# Minibinder mutations against Rab-36

The target is Ras-related protein Rab-36 from Bdelloidea.

Target sequence: MPISNLTNGISSDRKIDQFEPPYGYLSSIDPIPSFDENVINYSTNQRSQKSSNLLCKLVLIGDVAVGKSSLATRLCHQTFDRNYKATIGVDFEVERFLILGAPLSLQIWDTAGQERFKCIAAAYYRGAHVIIAVFDMNDLDTLKSAERWINEALQITITDNPLIYLVGSKRDLITDKKTFTKTEQLARIVAKRVNAEFWSISSLTGYQVEEFFKRVACVSYQMLVKQQLTSPNTSIEKITTKTQLAANLNLTIDSISKQKSNDNCCNTV

Starting binder: RIREVIEQMSENVRAYLRDVARQASDPDIDDGGRRNAREMLPFARAWLRRRYGLSDDEVDEVFAALARQ

This is the structural model for those sequences.
Amino acid sequence: MPISNLTNGISSDRKIDQFEPPYGYLSSIDPIPSFDENVINYSTNQRSQKSSNLLCKLVLIGDVAVGKSSLATRLCHQTFDRNYKATIGVDFEVERFLILGAPLSLQIWDTAGQERFKCIAAAYYRGAHVIIAVFDMNDLDTLKSAERWINEALQITITDNPLIYLVGSKRDLITDKKTFTKTEQLARIVAKRVNAEFWSISSLTGYQVEEFFKRVACVSYQMLVKQQLTSPNTSIEKITTKTQLAANLNLTIDSISKQKSNDNCCNTV
Amino acid sequence: RIREVIEQMSENVRAYLRDVARQASDPDIDDGGRRNAREMLPFARAWLRRRYGLSDDEVDEVFAALARQ
């Protein structure tokens, strides 16, 4: 009963049994990538017991016209499903996966033109496990902007070692191999500088979009599981660390509440 | 009104909110899963307040209603 309830409504393309390789992987030459054995063992135990649904915060960043919202729509559905268009405009949507039979939820945040609320930007980036910076393959100024967006997000987020993806959108508009090769070379240089994984995609044609999304889900799941398995806390460090985290969380919440806690604005229900 | 707010959400968003609230205080799951949910809960609460114009009490009512589903 619990397993059937957890899998209800999850399409087959969100049930993932194989580790998705990075962009440009050549399986005829390289070893086939796989999940770590301890991640496989963890996943087996989750299927046989009360499972925790691992929750992953993913933020989309980039300039306005680079196709962020089109990518978000593709990531939330296998095809362009207009039934969810309005929910993407409300800050986040959730995609549910089964990775090795264990549940994972990706919380996908897209601001959709809310740049004027810069005082809220910290709450947007904080706690992000995954940063997806999107640029337009046809506009290298947006690649420079994507690097700046990544650096800003990294200064704000409190997550140690978030996963960073640099995504070149609108791949379908490049027909000249020389231009494509130069753009990918520049993007790989930027990706290396910010410790990001580069992907070239097309939201219009679907080129590499499903592979990219599976890659993000697989790597995020493995990262979250490894954090649980390698919890480094001794009893003393665990107690001190939890006390420090609770104090820091309360200070963060108090800071947000303090901004408007003195307003005499009461909404009654 | 709270029922109307919940019905505007996708099923995936409702399931996420149920999981965040349940797992943040569930003694039967692993510590990492509980910590993961506790880190997400303040952001979920802030989103409900901003997206639907809810008070903190109304946010509590949303979570209570979702738990009954």

All structures and binding outcomes here are predictions drawn from modelled interfaces, not measurements.

## V13L

The first mutant uses the starting binder as its template, the best design so far. Val13, in the binder's second helix, rests against target strand residues Phe92 and Glu93. With the template as the baseline, V13L lowers predicted affinity. Leucine keeps the Phe92 contact but loses Glu93, suggesting that the longer side chain fits less well than compact valine. Val13 stays.

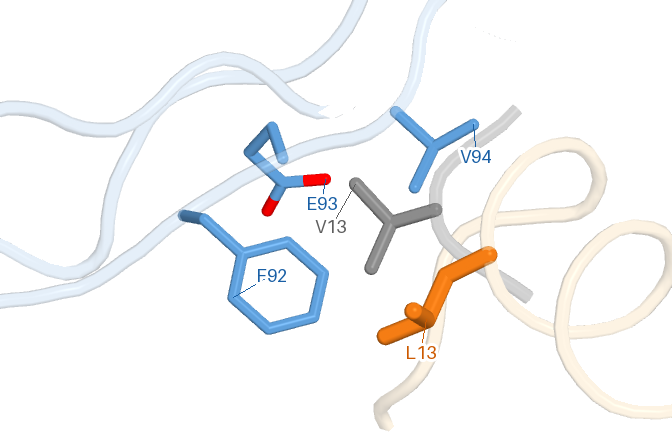
V13L beside target Phe92, Glu93 and Val94, with the old side chain in gray, the new one in orange and target residues in blue. Each close-up shows one of several predicted models, with close polar atoms joined by dashes; the discussion ignores those that don't recur across predictions.

## F43D

Phe43, in the binder's third helix, lies against the target's Arg126. For the F43D mutant, predicted affinity rises relative to the template. Aspartate forms salt bridges with target Lys57 and Arg126, the binder repositions, and its Ser10 gains contact with target Gln78. This basic patch probably suits a negative charge better than an aromatic ring. F43D joins the template.

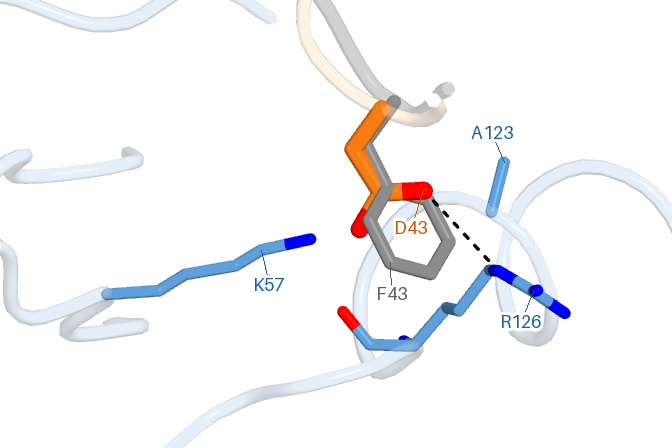
F43D with target Lys57, Ala123 and Arg126.

## V13F

This mutation puts an aromatic ring in place of binder Val13, which contacts target Phe92 and Glu93. With V13F, the complex is expected to be far less stable. The model cannot place the binder reliably, so new contacts cannot be assigned. Taken with the leucine result, this suggests little room for anything larger than valine, which is retained.

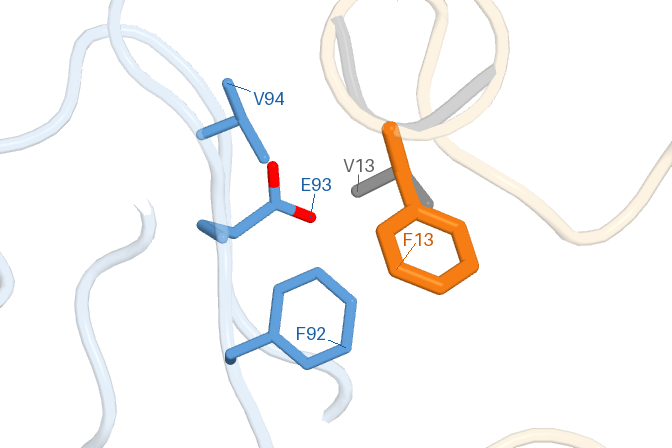
V13F, overlaid on the template's pose, with target Phe92, Glu93 and Val94.

## W47V

Trp47, in the binder's third helix, hydrogen-bonds to target Asp91 and sits against Phe92 and Trp109. Against the template, W47V lowers computed affinity. Valine reaches both aromatic residues but cannot bond to Asp91, and binder Asn12 also loses a hydrogen bond to target Arg96. The indole likely matters for both its broad surface and its NH donor. Trp47 stays.

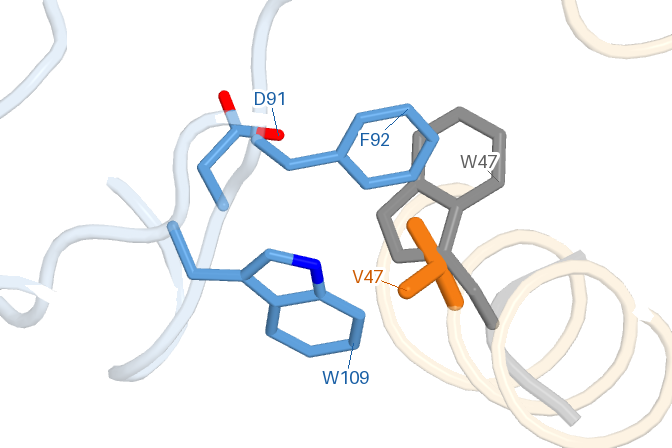
W47V with target Asp91, Phe92 and Trp109.

## E11H

Glu11, in the binder's second helix, has no lasting contact with the target. For the E11H mutant, predicted affinity stays about level. Histidine only grazes target Asn8 and Arg96, so the position appears too peripheral to contribute much. The template keeps Glu11.

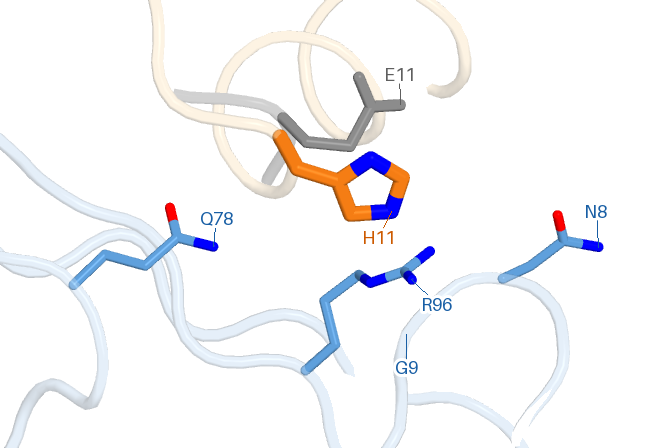
E11H with target Asn8, Gly9, Gln78 and Arg96.

## S10A

Ser10, in a binder loop, hydrogen-bonds to target Glu93 and touches Gln78. Once the binder acquires S10A, the modelled complex is less stable. Alanine merely brushes target Thr79 and Glu93, while binder Asn12 and Val13 lose their packing against target Arg96 and Glu93, respectively. The serine hydroxyl may help seat the start of the adjoining helix. Ser10 stays.

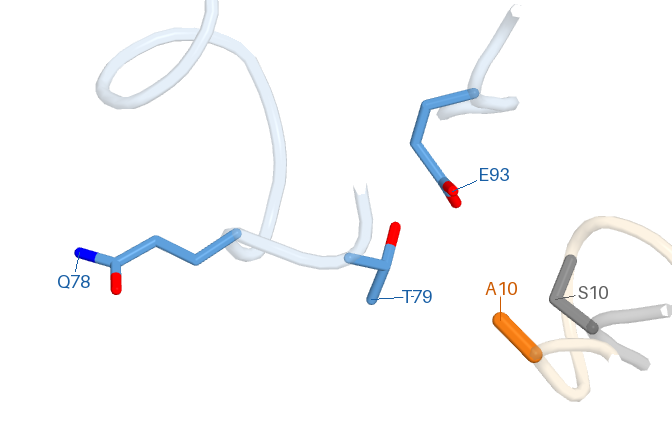
S10A with target Gln78, Thr79 and Glu93.

## D30F

Asp30, in the loop between the binder's second and third helices, hydrogen-bonds to target Ser52. Compared with the template, D30F reduces predicted affinity. Phenylalanine finds no consistent partner, and the salt bridge from binder Asp26 to target Lys50 also disappears. The likely cost is that polar contacts are given up with nothing in return. The mutation is dropped.

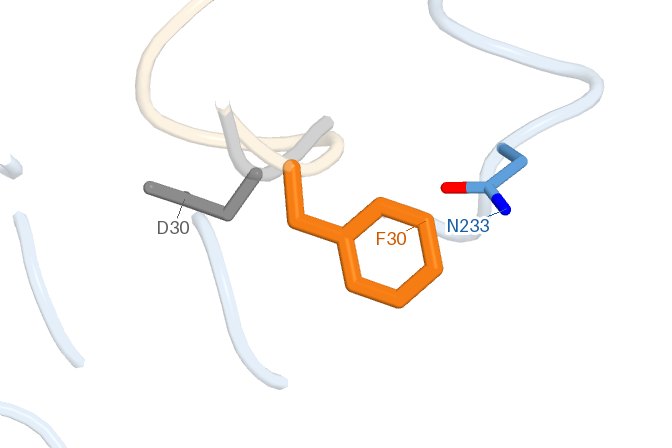
D30F near target Asn233, with the old binder overlaid on the new pose.

## G33I

Gly33, in the binder's third helix, makes only glancing contact with target Ser52 and Gln228. For the G33I mutant, computed affinity rises. Isoleucine nestles against target Ser52 and Leu54, apparently filling space that glycine leaves empty. That seems to outweigh three losses: binder Gln23 no longer packs against target Ser52, binder Asp30 no longer bonds to it, and binder Asn36 stops packing against target Leu55. G33I is carried forward alongside F43D.

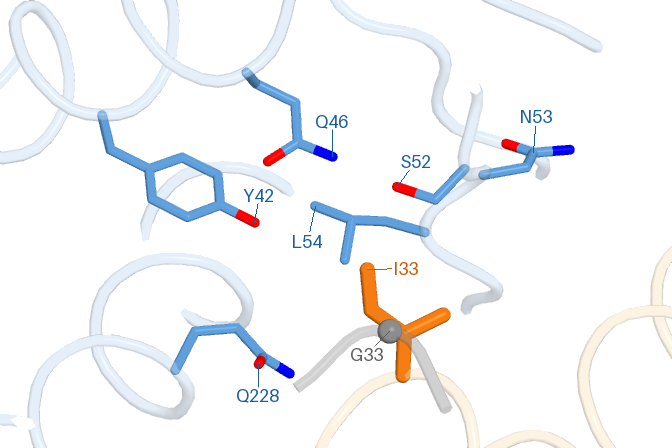
G33I with target Tyr42, Ser52, Asn53, Leu54 and Gln228.

## S10R

Here a long, basic side chain replaces binder Ser10, which touches target Gln78 and hydrogen-bonds to Glu93. With S10R, the complex is predicted to be less stable. Arginine forms a salt bridge with Glu93 and leans on target Thr79, and binder Asp19 and Gln23 gain contact with target Leu55. However, binder Val13 loses its packing with target Glu93, as does binder Gln23 with target Asn53.

Both alanine and arginine give up the Gln78 contact and disturb Val13, which suggests that a small hydroxyl fits here better than either a methyl group or a complementary charge. Ser10 is retained.

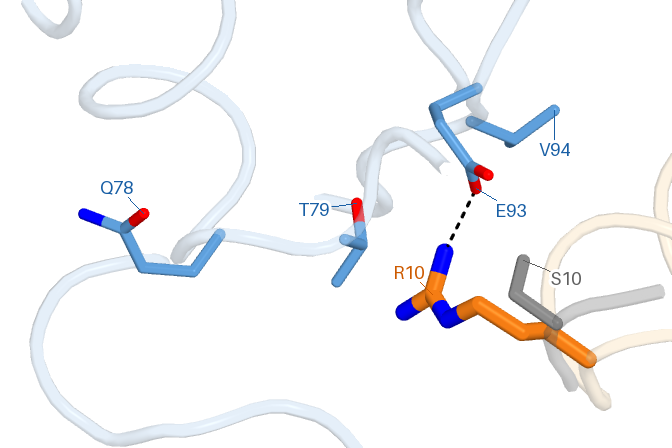
S10R with target Gln78, Thr79, Glu93 and Val94.

## Y16F

Tyr16, in the binder's second helix, lies among target Leu55, Phe92, Val94 and Gln107, and hydrogen-bonds to Gln107. With the template as the baseline, Y16F raises predicted affinity. Phenylalanine keeps all four packing contacts without the hydrogen bond, and binder Met40 gains contacts with target Cys56 and Lys57. In this mostly nonpolar site, burying a hydroxyl may cost more than its bond repays. Y16F joins the template.

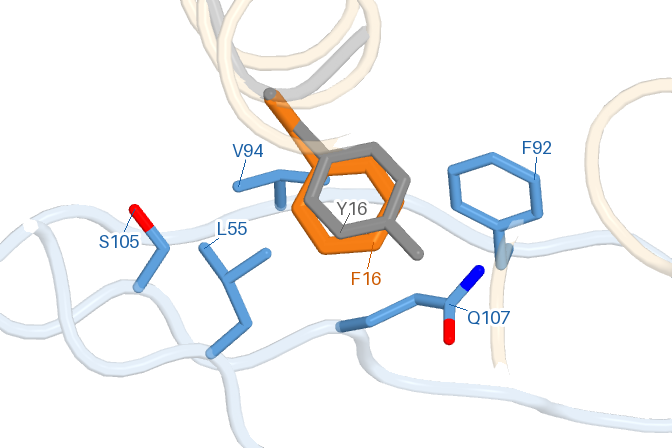
Y16F with target Leu55, Phe92, Val94, Ser105 and Gln107, with the old binder overlaid on the new pose.

## R35K

Arg35, in the binder's third helix, rests against target Ile236. For the R35K mutant, expected affinity stays about level. Lysine preserves the charge but holds no regular contact with the target, and the binder sits differently. The Ile236 contact seems to be worth little. The template is unchanged.

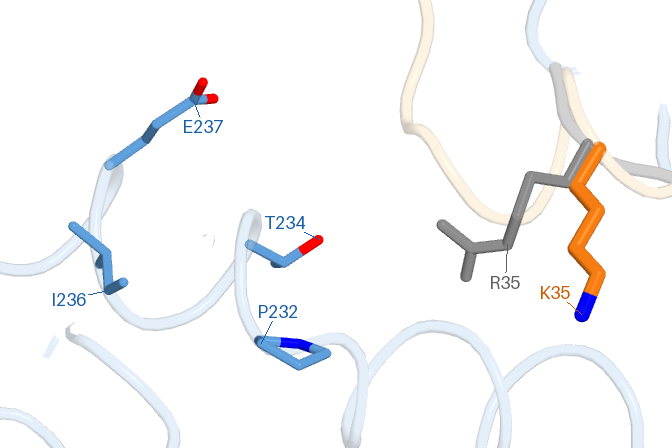
R35K with target Pro232, Thr234, Ile236 and Glu237.

## R35A

This mutation removes the charge and most of the side chain of binder Arg35, the neighbor of target Ile236. With R35A, the modelled complex is about as stable as before. Alanine has no persistent partner, and the binder again moves. Neither length nor positive charge appears necessary here, and the template keeps Arg35.

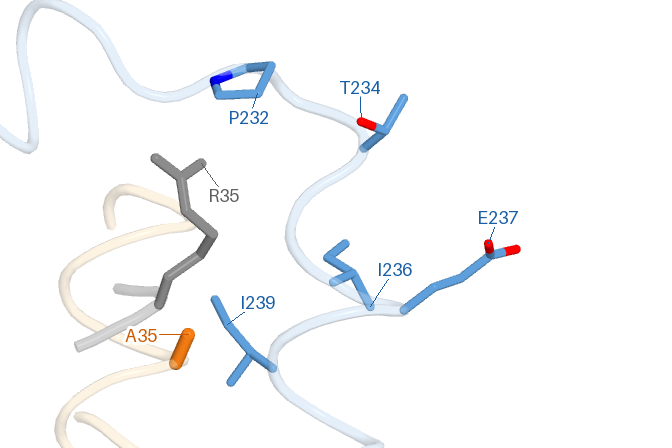
R35A with target Pro232, Thr234, Ile236, Glu237 and Ile239.

## R35F

An aromatic ring now replaces binder Arg35 and its contact with target Ile236. R35F keeps predicted affinity near the template's baseline. The ring does not settle against the target, and the binding position changes. Since basic, small and aromatic replacements fare alike, the site probably lies outside the core of the interface. The mutation is not adopted.

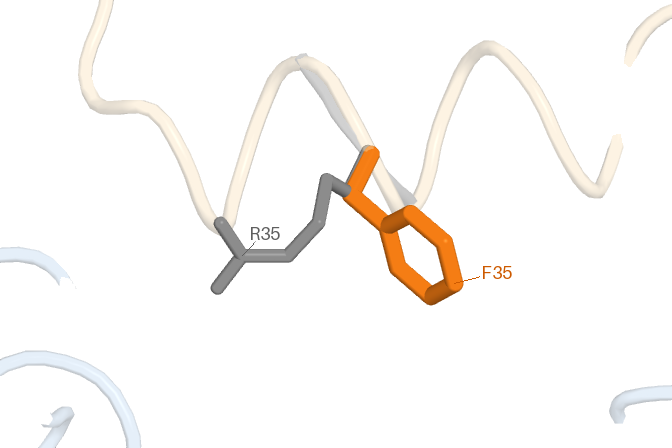
R35F, with the old binder overlaid on the new pose and no target residue close enough to draw.

## Q23L

Gln23, in the binder's second helix, hydrogen-bonds to the backbone of target Asn53. For the Q23L mutant, predicted affinity falls sharply. Leucine lies against target Leu55 instead, and binder Arg50 picks up a contact with target Ile88. The backbone bond probably anchors this end of the helix in a way that extra nonpolar contact cannot replace. Gln23 stays.

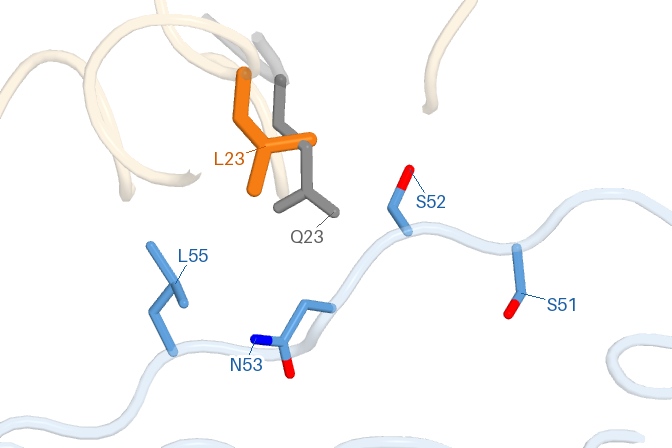
Q23L with target Ser51, Ser52, Asn53 and Leu55.

## R50N

Arg50, in the binder's third helix, has no regular partner on the target. Assuming the binder acquires R50N, the complex is expected to be about as stable as before. The binder's placement changes and asparagine just skims target Tyr84, likely too lightly to matter. The template keeps Arg50.

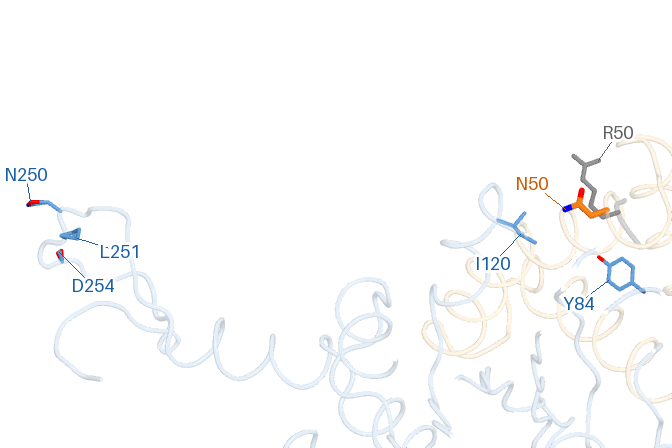
R50N with target Tyr84, Ile120, Asn250, Leu251 and Asp254.

## A46H

Ala46, also in the binder's third helix, does not consistently reach the target. Against the template, A46H leaves computed affinity about the same. Histidine touches and hydrogen-bonds to target Asn267, and binder Arg22 gains a bond to the backbone of target Ser51. These added contacts do not explain the level result, though Asn267, near the chain's end, may be too mobile to offer much. Ala46 stays.

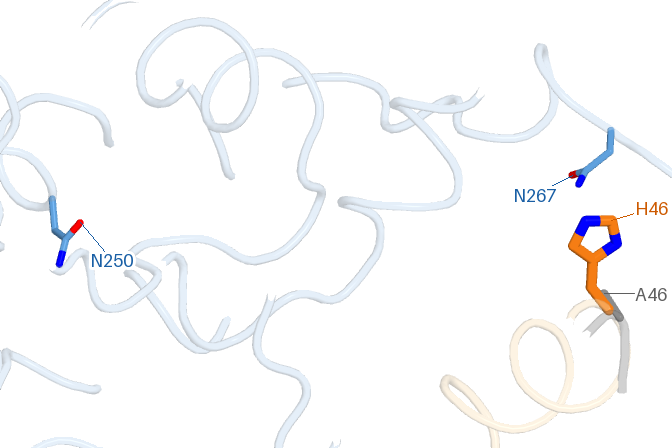
A46H with target Asn250 and Asn267.

## Y16F+G33I+F43D

The best design overall carries Y16F+G33I+F43D. Its predicted binding is far stronger than that of the starting binder, and its interface is modelled with confidence.

Final sequence: RIREVIEQMSENVRAFLRDVARQASDPDIDDGIRRNAREMLPDARAWLRRRYGLSDDEVDEVFAALARQ

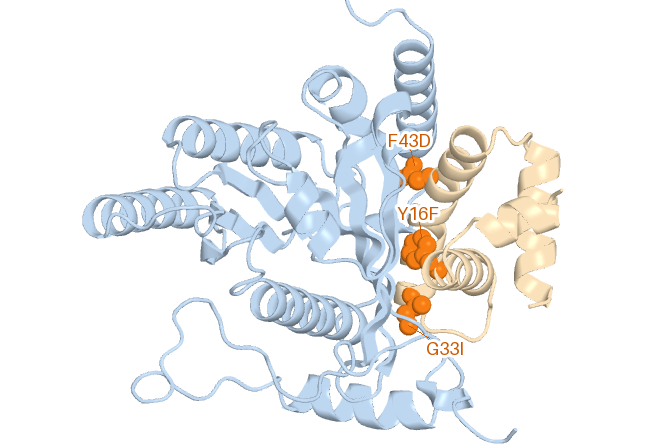
The final complex, with the target in pale blue, the binder in pale orange and the side chains that differ from the start as orange spheres.

## What Rab-36 wants from a binder

The predictions favor nonpolar side chains of the right size over the target's strands. Binder position 13 suits compact valine against target Phe92, Glu93 and Val94. Position 16 prefers phenylalanine to tyrosine among target Leu55, Phe92, Val94 and Gln107. Position 47 suits tryptophan, which covers target Phe92 and Trp109 while bonding to Asp91. Beside this core, isoleucine at binder position 33 fills space by target Ser52, Leu54 and Gln228. Binder Val20 and Met40 also contact target Leu55, though neither is tested by mutation.

Around these residues, the models favor specific polar partners: binder Ser10 for target Glu93, binder Gln23 for the backbone of target Asn53, and binder Asp43 for target Arg126, the salt bridge that persists from F43D in the final model. Untested bonds from binder Asn12, Asp19, Asn36 and Arg51 reach target Val94, Asn53, Leu55 and Asp91, respectively.

The predictions argue against enlarging binder Val13, shrinking Trp47, swapping Ser10 for alanine or arginine, and putting hydrophobic residues at 23 or 30. The substitutions tried at binder positions 11, 35, 46 and 50 make little predicted difference.